Researcher: The target is the ribonuclease P protein component from Eubacteriales: MTKFNSVKKNNDFKIIYKNGKVKANNLLVMYVINKENISLDDKDNIMYPLIKDKNNREKNRIGISASKKVGNSVVRHRVTRLLRECFRLNEKKFKYKADIVVVAKKEIYGKEYKEVLSAFLNLCKRHELI

The starting binder is: MSIDEELEDLIYYIEHIIDLAEDEFDDFEESIKKVKKSGGSSEELEELKKEFIEMMDLFASQMRSILAQIEEIAEKQ

The two are predicted to dock like this:
């Protein structure tokens, strides 16, 4: 399980935070990098680490973070599981290979799977992932 | 999306930036406390500096994202 609320995070997630297109709604923030737009010929590109490994280049990947304001560790783990499930069931629909970071906002506390899924799909549509 | 809906979503993004900034500074404060407790070696101080520079880079990218969204909204009129 990965957390993205600090600069001590995985380097790939830092790249996505800094370089991804971002859209938000009242429950979630979604950062997206379309990996098909990154040139294999430019190894100096700051985003190159996302595609240098062939397996990573050919898969969709998700990082999930939750604000400390979402709740304690039990609450944040539940939110992470819900979002991972949203991704698992819907990533086959993605129109391009993407690395995404999803941040759960405090308003997600107490929401049911259906509401979380609706918010997730809303941002997927706005990013033209689906 | 209407301009009203786009401005509302920009507010949602700004709320996230505020929450992230609070979390980042809380974590950085904890890093400072750990260095203080261990005596503040040159290596520890250099790691604090690197951590803060990474925070600055992150915040700068978020400010640019806000500007880009404002510009997108303005172009739609």
């Amino acid at each position: 399980m990965t957390k993205f609320n600090s600069v001590k995070k995985n380097n790939d997630f830092k790249i996505i935070y800094k370089n991804g297109k971002v859209k938000a709604n009242n429950l979630l923030v979604m950062y997206v990098i379309n990996k098909e737009n990154i040139s294999l010929d430019d190894k100096d590109n700051i985003m190159y680490p996302l595609i240098k490994d062939k397996n990573n280049r050919e898969k969709n990947r998700i990082g999930i973070s939750a604000s400390k304001k979402v709740g304690n560790s039990v609450v944040r783990h539940r939110v992470t599981r819900l979002l991972r499930e949203c991704f698992r069931l819907n990533e086959k629909k993605f129109k391009y290979k993407a690395d995404i970071v999803v941040v759960a906002k405090k308003e997600i506390y107490g929401k049911e799977y259906k509401e979380v899924l609706s918010a997730f799909l809303n941002l997927c549509k706005r990013h033209e992932l689906i | 999306m209407s301009i009203d809906e786009e401005l509302e979503d920009l507010i949602y993004y700004i709320e996230h930036i505020i929450d992230l900034a609070e979390d980042e500074f809380d974590d950085f404060e904890e890093s400072i406390k750990k260095v203080k407790k261990s005596g503040g070696s040159s290596e520890e101080l250099e790691e604090l500096k690197k951590e803060f520079i990474e925070m600055m880079d992150l915040f700068a990218s978020q400010m640019r994202s806000i500007l880009a969204q404002i510009e997108e909204i303005a172009e739609k009129q």

Modeller: All structures and binding outcomes here are computed predictions, not measurements.

Researcher: Is glutamine in place of the binder's Asp23 bad news for binding?

Modeller: No, good news: predicted binding rises. In helix 1, aspartate lies against target Lys68 and hydrogen-bonds to its backbone, whereas glutamine only grazes target Ser67 and Lys68. The benefit may arise elsewhere, since binder Gln62 gains hydrogen bonds to target Tyr31 and the Tyr17 backbone. This mutant becomes the template, the design that further substitutions build on.

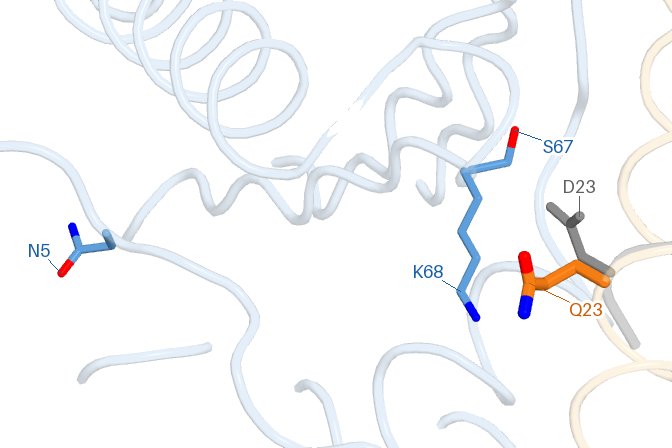
Glutamine (orange) in place of binder Asp23 (gray), with target Asn5, Ser67 and Lys68 in blue. These views use one predicted model apiece and draw its polar contacts as dashes; the text goes by what most predictions agree on, which may be fewer bonds.

Researcher: Relative to the template, would tyrosines in place of Asp9 and His16 raise or lower binding?

Modeller: Most likely lower it sharply. In helix 1, Asp9 forms a salt bridge with target Arg126, while His16 nestles against target Val29, Tyr31 and Val103 and hydrogen-bonds to Tyr31. Tyrosine may be too large for the histidine's site, but the mutant cannot be placed reliably, and neither substitution is isolated.

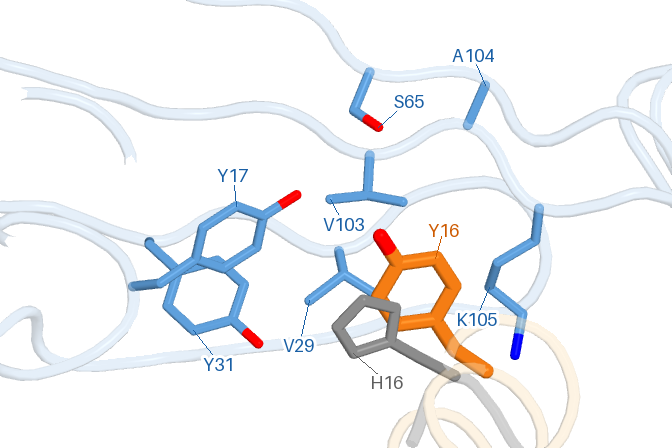
Tyrosine in place of binder His16, overlaid on the template's pose beside target Val29, Tyr31 and Val103.

Researcher: How would alanine in place of Tyr12 and lysine in place of Glu75 change the interaction?

Modeller: They are predicted to strengthen it. Alanine gives up the ring's contacts with target Ala24, Asn25 and Asn26 but keeps the backbone hydrogen bond to target Lys105. Binder Asp9 now meets target Ala24, and binder Tyr13 meets target Val29, so a smaller side chain may let helix 1 settle better. Position 75, in helix 2, has no lasting contact either way. This becomes the template.

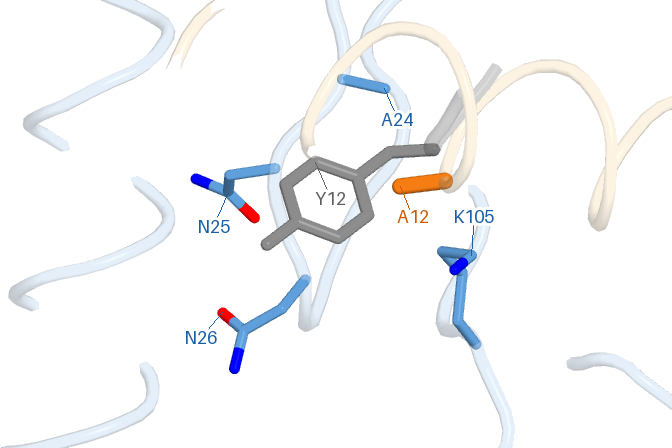
Alanine in place of binder Tyr12, near target Ala24, Asn25, Asn26 and Lys105.

Researcher: How would binding shift with tryptophan in place of Tyr13 and serine in place of Glu15?

Modeller: It is expected to weaken greatly. Tyr13 covers target Val22 and Val29, and Glu15 pairs with target Lys105, despite target Glu107 nearby. Extra bulk and a lost charge could both hurt, though there is no dependable pose to confirm either.

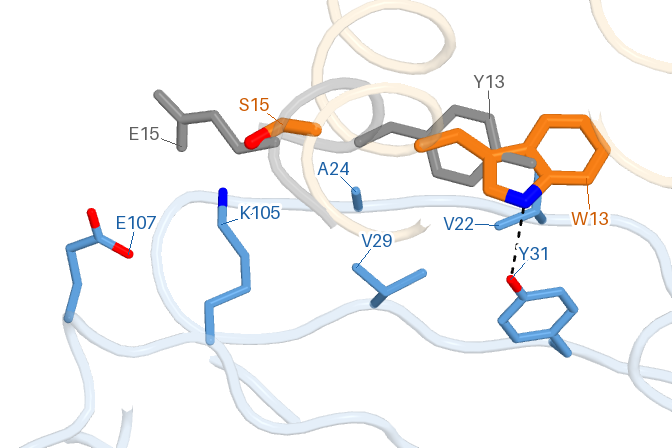
Tryptophan and serine in place of binder Tyr13 and Glu15, with target Val22, Val29, Lys105 and Glu107.

Researcher: Serine in place of Ala12, phenylalanine in place of Tyr13, and tyrosines in place of Leu58 and Glu72: good idea or bad?

Modeller: Bad idea; modelled binding drops steeply. Serine adds hydrogen bonds to target Lys105 and the Asn25 backbone, and phenylalanine keeps the valine contacts while reaching target Ala24. In helix 2, however, position 58 keeps target Tyr17 but loses Lys18, and position 72 loses its salt bridge to target Lys23. Those losses may outweigh the gains.

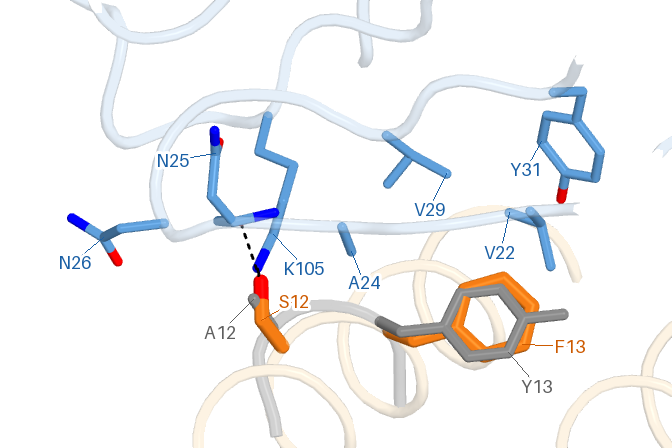
Serine and phenylalanine in place of binder Ala12 and Tyr13, with target Val22, Asn25, Val29 and Lys105.

Researcher: Is phenylalanine in place of Gln69 bad news?

Modeller: Yes, predicted binding suffers badly. The helix 2 glutamine just brushes target Val22, while the ring rests on target Ala24. These contacts don't explain so large a loss.

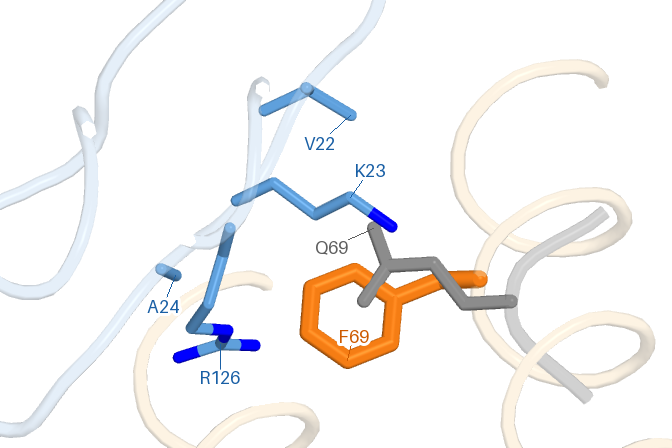
Phenylalanine in place of binder Gln69, near target Val22, Lys23 and Ala24.

Researcher: Would tyrosine, aspartate, glutamine and arginine in place of Asp9, Glu22, Asp26 and Glu54, respectively, raise or lower binding?

Modeller: Lower it, by the prediction. Tyr9 lies against target Ala24, Asn25 and Arg126, but salt bridges to target Arg126, Lys68 and Lys14 vanish from positions 9, 26 and 54, as does Glu22's faint touch on target Lys69. The binder shifts, losing Gln62's hydrogen bonds and Tyr13's contact with target Val29. Removing acids probably suits this basic surface poorly.

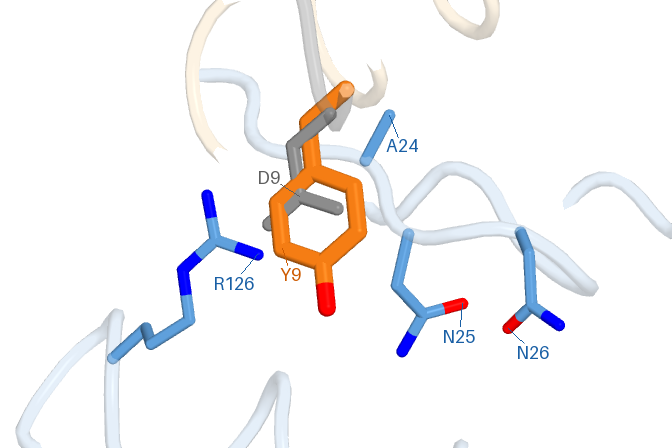
Tyrosine in place of binder Asp9, with target Ala24, Asn25 and Arg126.

Researcher: How would tyrosine, glutamate, glutamine and asparagine in place of Asp19, Gln23, Leu58 and Ser61 change the interaction?

Modeller: They would weaken it severely in the model, leaving no trustworthy pose. In the template, Asp19 hydrogen-bonds to target Ser67 and pairs with target Lys69, and Gln23 leans on target Lys68. Leu58 and Ser61 touch target Lys18, with Leu58 also on target Tyr17. Losing the aspartate's charge or the leucine's nonpolar surface could be responsible.

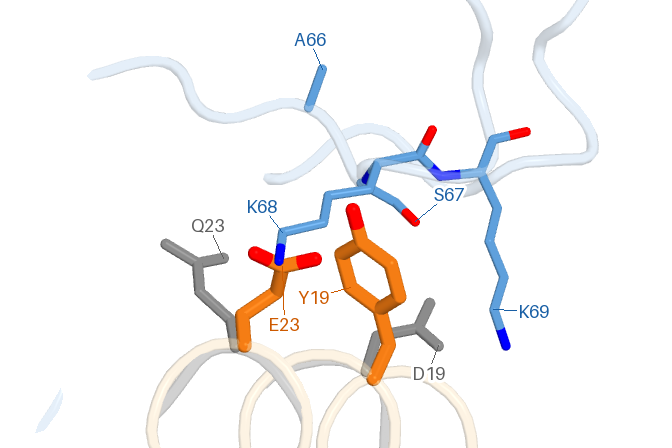
Tyrosine and glutamate in place of binder Asp19 and Gln23, overlaid on the template's pose near target Ser67, Lys68 and Lys69.

Researcher: How would binding shift with methionine in place of Leu58 and histidine in place of Gln62?

Modeller: It is predicted to weaken. Methionine keeps target Tyr17 but loses Lys18. Histidine touches target Tyr17 and Tyr31 and still hydrogen-bonds to Tyr31, though no longer to the Tyr17 backbone. Helix 2 gains polar contacts with target Lys18 and Val22, yet binder Tyr13 comes off target Val29. The new contacts apparently fail to compensate.

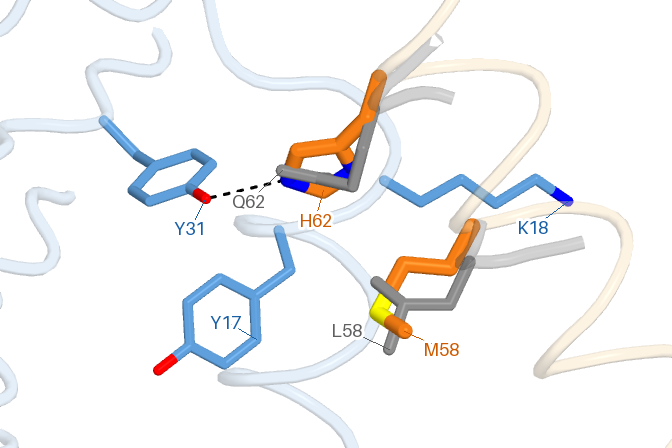
Methionine and histidine in place of binder Leu58 and Gln62, with target Tyr17, Lys18 and Tyr31.

Researcher: Lysine in place of Glu15 and glycine in place of Asp19: good idea or bad?

Modeller: Bad idea; computed binding plunges, and the binder's placement is uncertain. The acids that paired with target Lys105 and Lys69 are gone. Lysine could repel the former, while glycine tends to destabilize a helix.

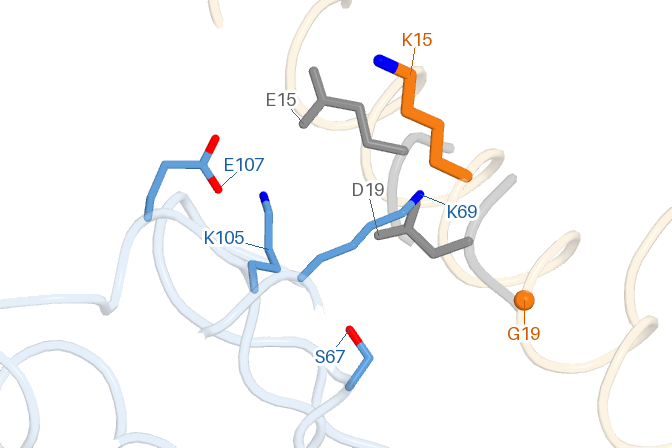
Lysine and glycine in place of binder Glu15 and Asp19, with target Ser67, Lys69, Lys105 and Glu107.

Researcher: Are leucine, threonine, aspartate and leucine in place of Ala12, Asp19, Ser61 and Gln69 bad news?

Modeller: Yes, predicted binding suffers heavily, with no reliable pose to inspect. Threonine cannot reproduce Asp19's salt bridge to target Lys69, and leucine restores bulk at position 12. Either may matter, as may the helix 2 changes beside target Lys18 and Val22.

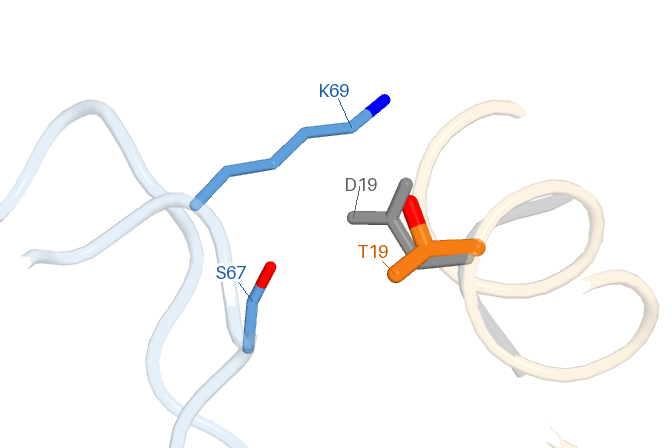
Threonine in place of binder Asp19, overlaid on the template's pose beside target Ser67 and Lys69.

Researcher: Would glutamine, alanine, asparagine and phenylalanine in place of Glu24, Ser61, Ser65 and Gln69 raise or lower binding?

Modeller: They are expected to raise it, making this the template. Position 24 has no stable contact before or after, and Ala61 stays against target Lys18. Asn65 and Phe69 turn glancing touches on target Val22 into firmer contact, with the ring also reaching target Lys23, though binder Gln62 stops resting on target Tyr31. Phe69 alone hurts and sits on target Ala24, so its value seems to depend on the accompanying substitutions.

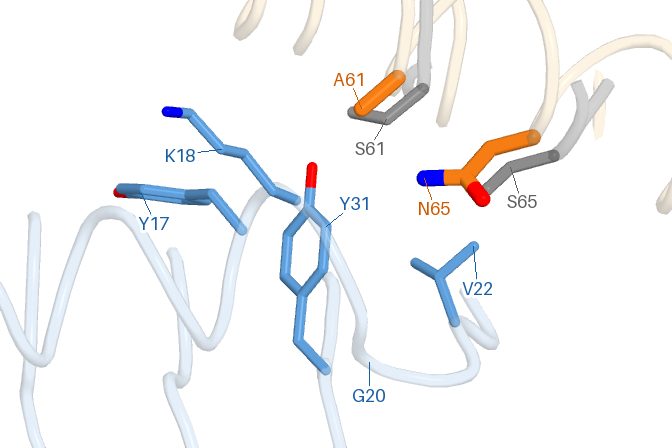
Alanine and asparagine in place of binder Ser61 and Ser65, near target Tyr17, Lys18 and Val22.

Researcher: How would valine in place of Tyr13 and lysine in place of Arg64 change the interaction?

Modeller: They would weaken the modelled interaction. Valine retains target Val22 but loses Val29, and lysine drops the arginine's marginal contact with target Lys18. Position 13 may need a ring's reach to span that hydrophobic patch.

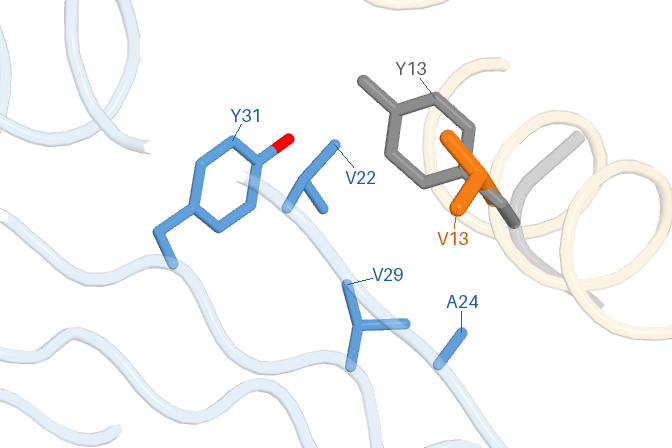
Valine in place of binder Tyr13, with target Val22, Val29 and Tyr31.

Researcher: How would binding shift with glutamate in place of Asp9 and phenylalanine in place of Leu20?

Modeller: It is predicted to strengthen. The longer acid keeps target Ala24 and the Arg126 salt bridge, adding a hydrogen bond to the Ala24 backbone. Phenylalanine reaches from helix 1 to target Tyr17, where leucine had no lasting contact. Binder Tyr13 gains a hydrogen bond to target Tyr31, while binder Leu58 and Gln62 lose contacts with target Tyr17. Added reach at either position may help, and both substitutions join the template.

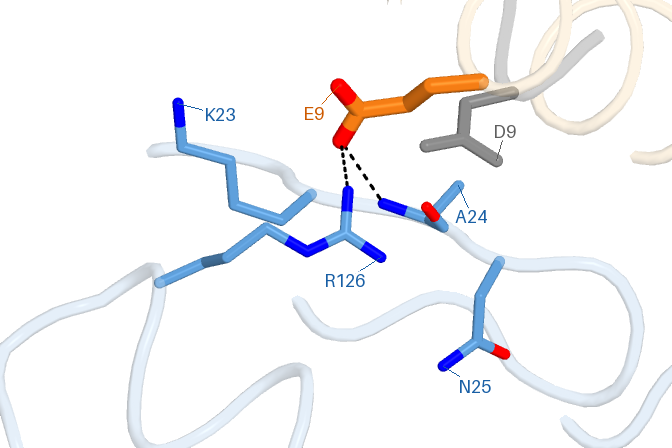
Glutamate in place of binder Asp9, with target Ala24 and Arg126.

Researcher: Aspartate in place of Glu8 and glutamate in place of Asp57: good idea or bad?

Modeller: Neither, really. Predicted binding holds about steady, so the template stays. Position 8 has no stable contact, while Glu57 turns a slight touch on target Lys18 into a salt bridge. Such pairs compete with water, which may limit the benefit.

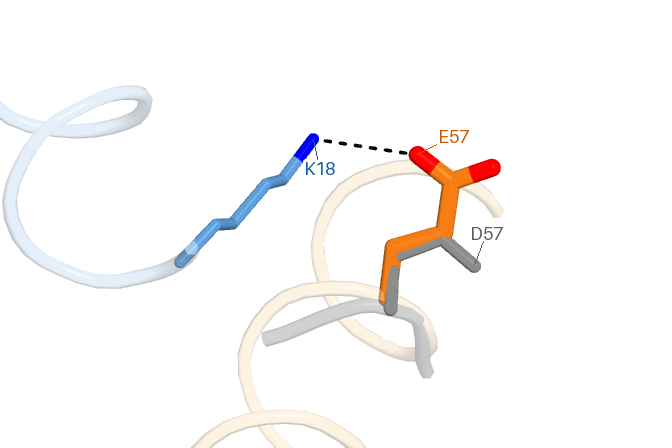
Glutamate in place of binder Asp57, beside target Lys18.

Researcher: Is phenylalanine in place of Tyr13, by itself, bad news?

Modeller: No, the prediction is roughly neutral, and the template keeps tyrosine. The ring still covers target Val22 and Val29 but loses its hydrogen bond to target Tyr31. Binder His16 also eases off that residue, while binder Gln62 gains a hydrogen bond to it. The ring seems to matter more than its hydroxyl.

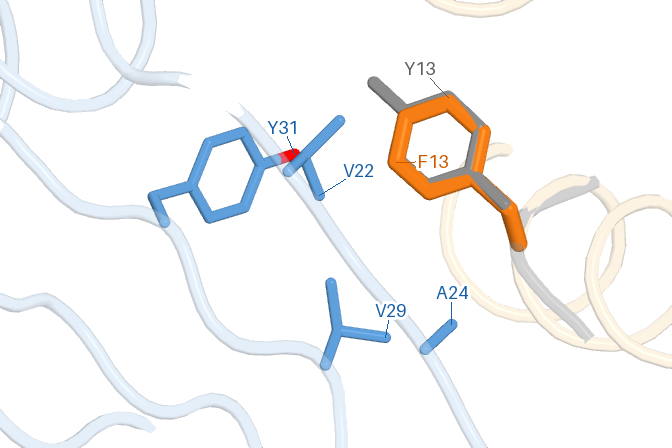
Phenylalanine in place of binder Tyr13, with target Val22, Val29 and Tyr31.

Researcher: Would aspartate in place of Lys50 raise or lower binding?

Modeller: Neither; computed binding is about unchanged, and the substitution is not kept. Neither side chain at this helix 2 position engages the target steadily, which probably explains the tolerance. Binder Gln62 regains contacts with target Tyr17 and Tyr31, without evident benefit.

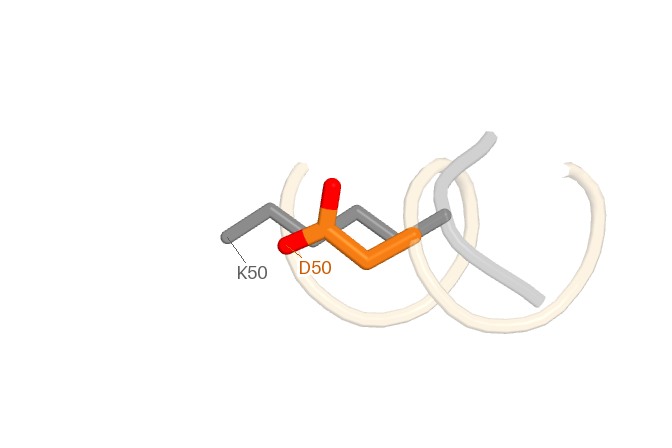
Aspartate in place of binder Lys50, with no target residue close enough to draw.

Researcher: Which design is best overall?

Modeller: The template that gained Glu9 and Phe20, predicted to bind far better than the start, with a confidently modelled interface: MSIDEELEELIAYIEHIIDFAEQQFDDFEESIKKVKKSGGSSEELEELKKEFIEMMDLFAAQMRNILAFIEEIAKKQ

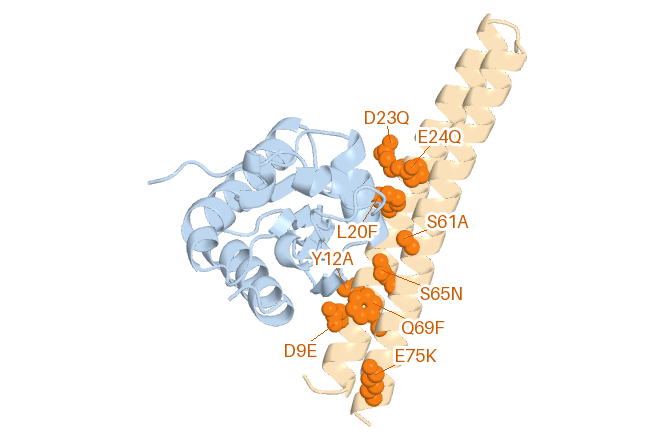
The final complex, with the target pale blue, the binder pale orange and side chains that differ from the start as orange spheres.

Researcher: What does this target want from a binder?

Modeller: The predictions favor rings on its nonpolar patches and acids facing its positive charges. Helix 1 supplies tyrosine or phenylalanine at 13 over target Val22 and Val29, His16 against target Val29, Tyr31 and Val103, and Phe20 on target Tyr17. Binder Glu9, Glu15 and Glu54 pair with target Arg126, Lys105 and Lys14, and binder Asp19 and Glu22 with target Lys69.

They also favor a small residue at binder position 12 and glutamine over aspartate at 23, even beside target Lys68. Helix 2 adds Leu58 and Ala61 against target Lys18, and Asn65 and Phe69 on target Val22.

They disfavor introducing Phe69 alone, and mutants that strip the paired acids, replace His16 or Leu58, or put valine or tryptophan at 13. Most substitutions come in groups, so those individual preferences remain inferences.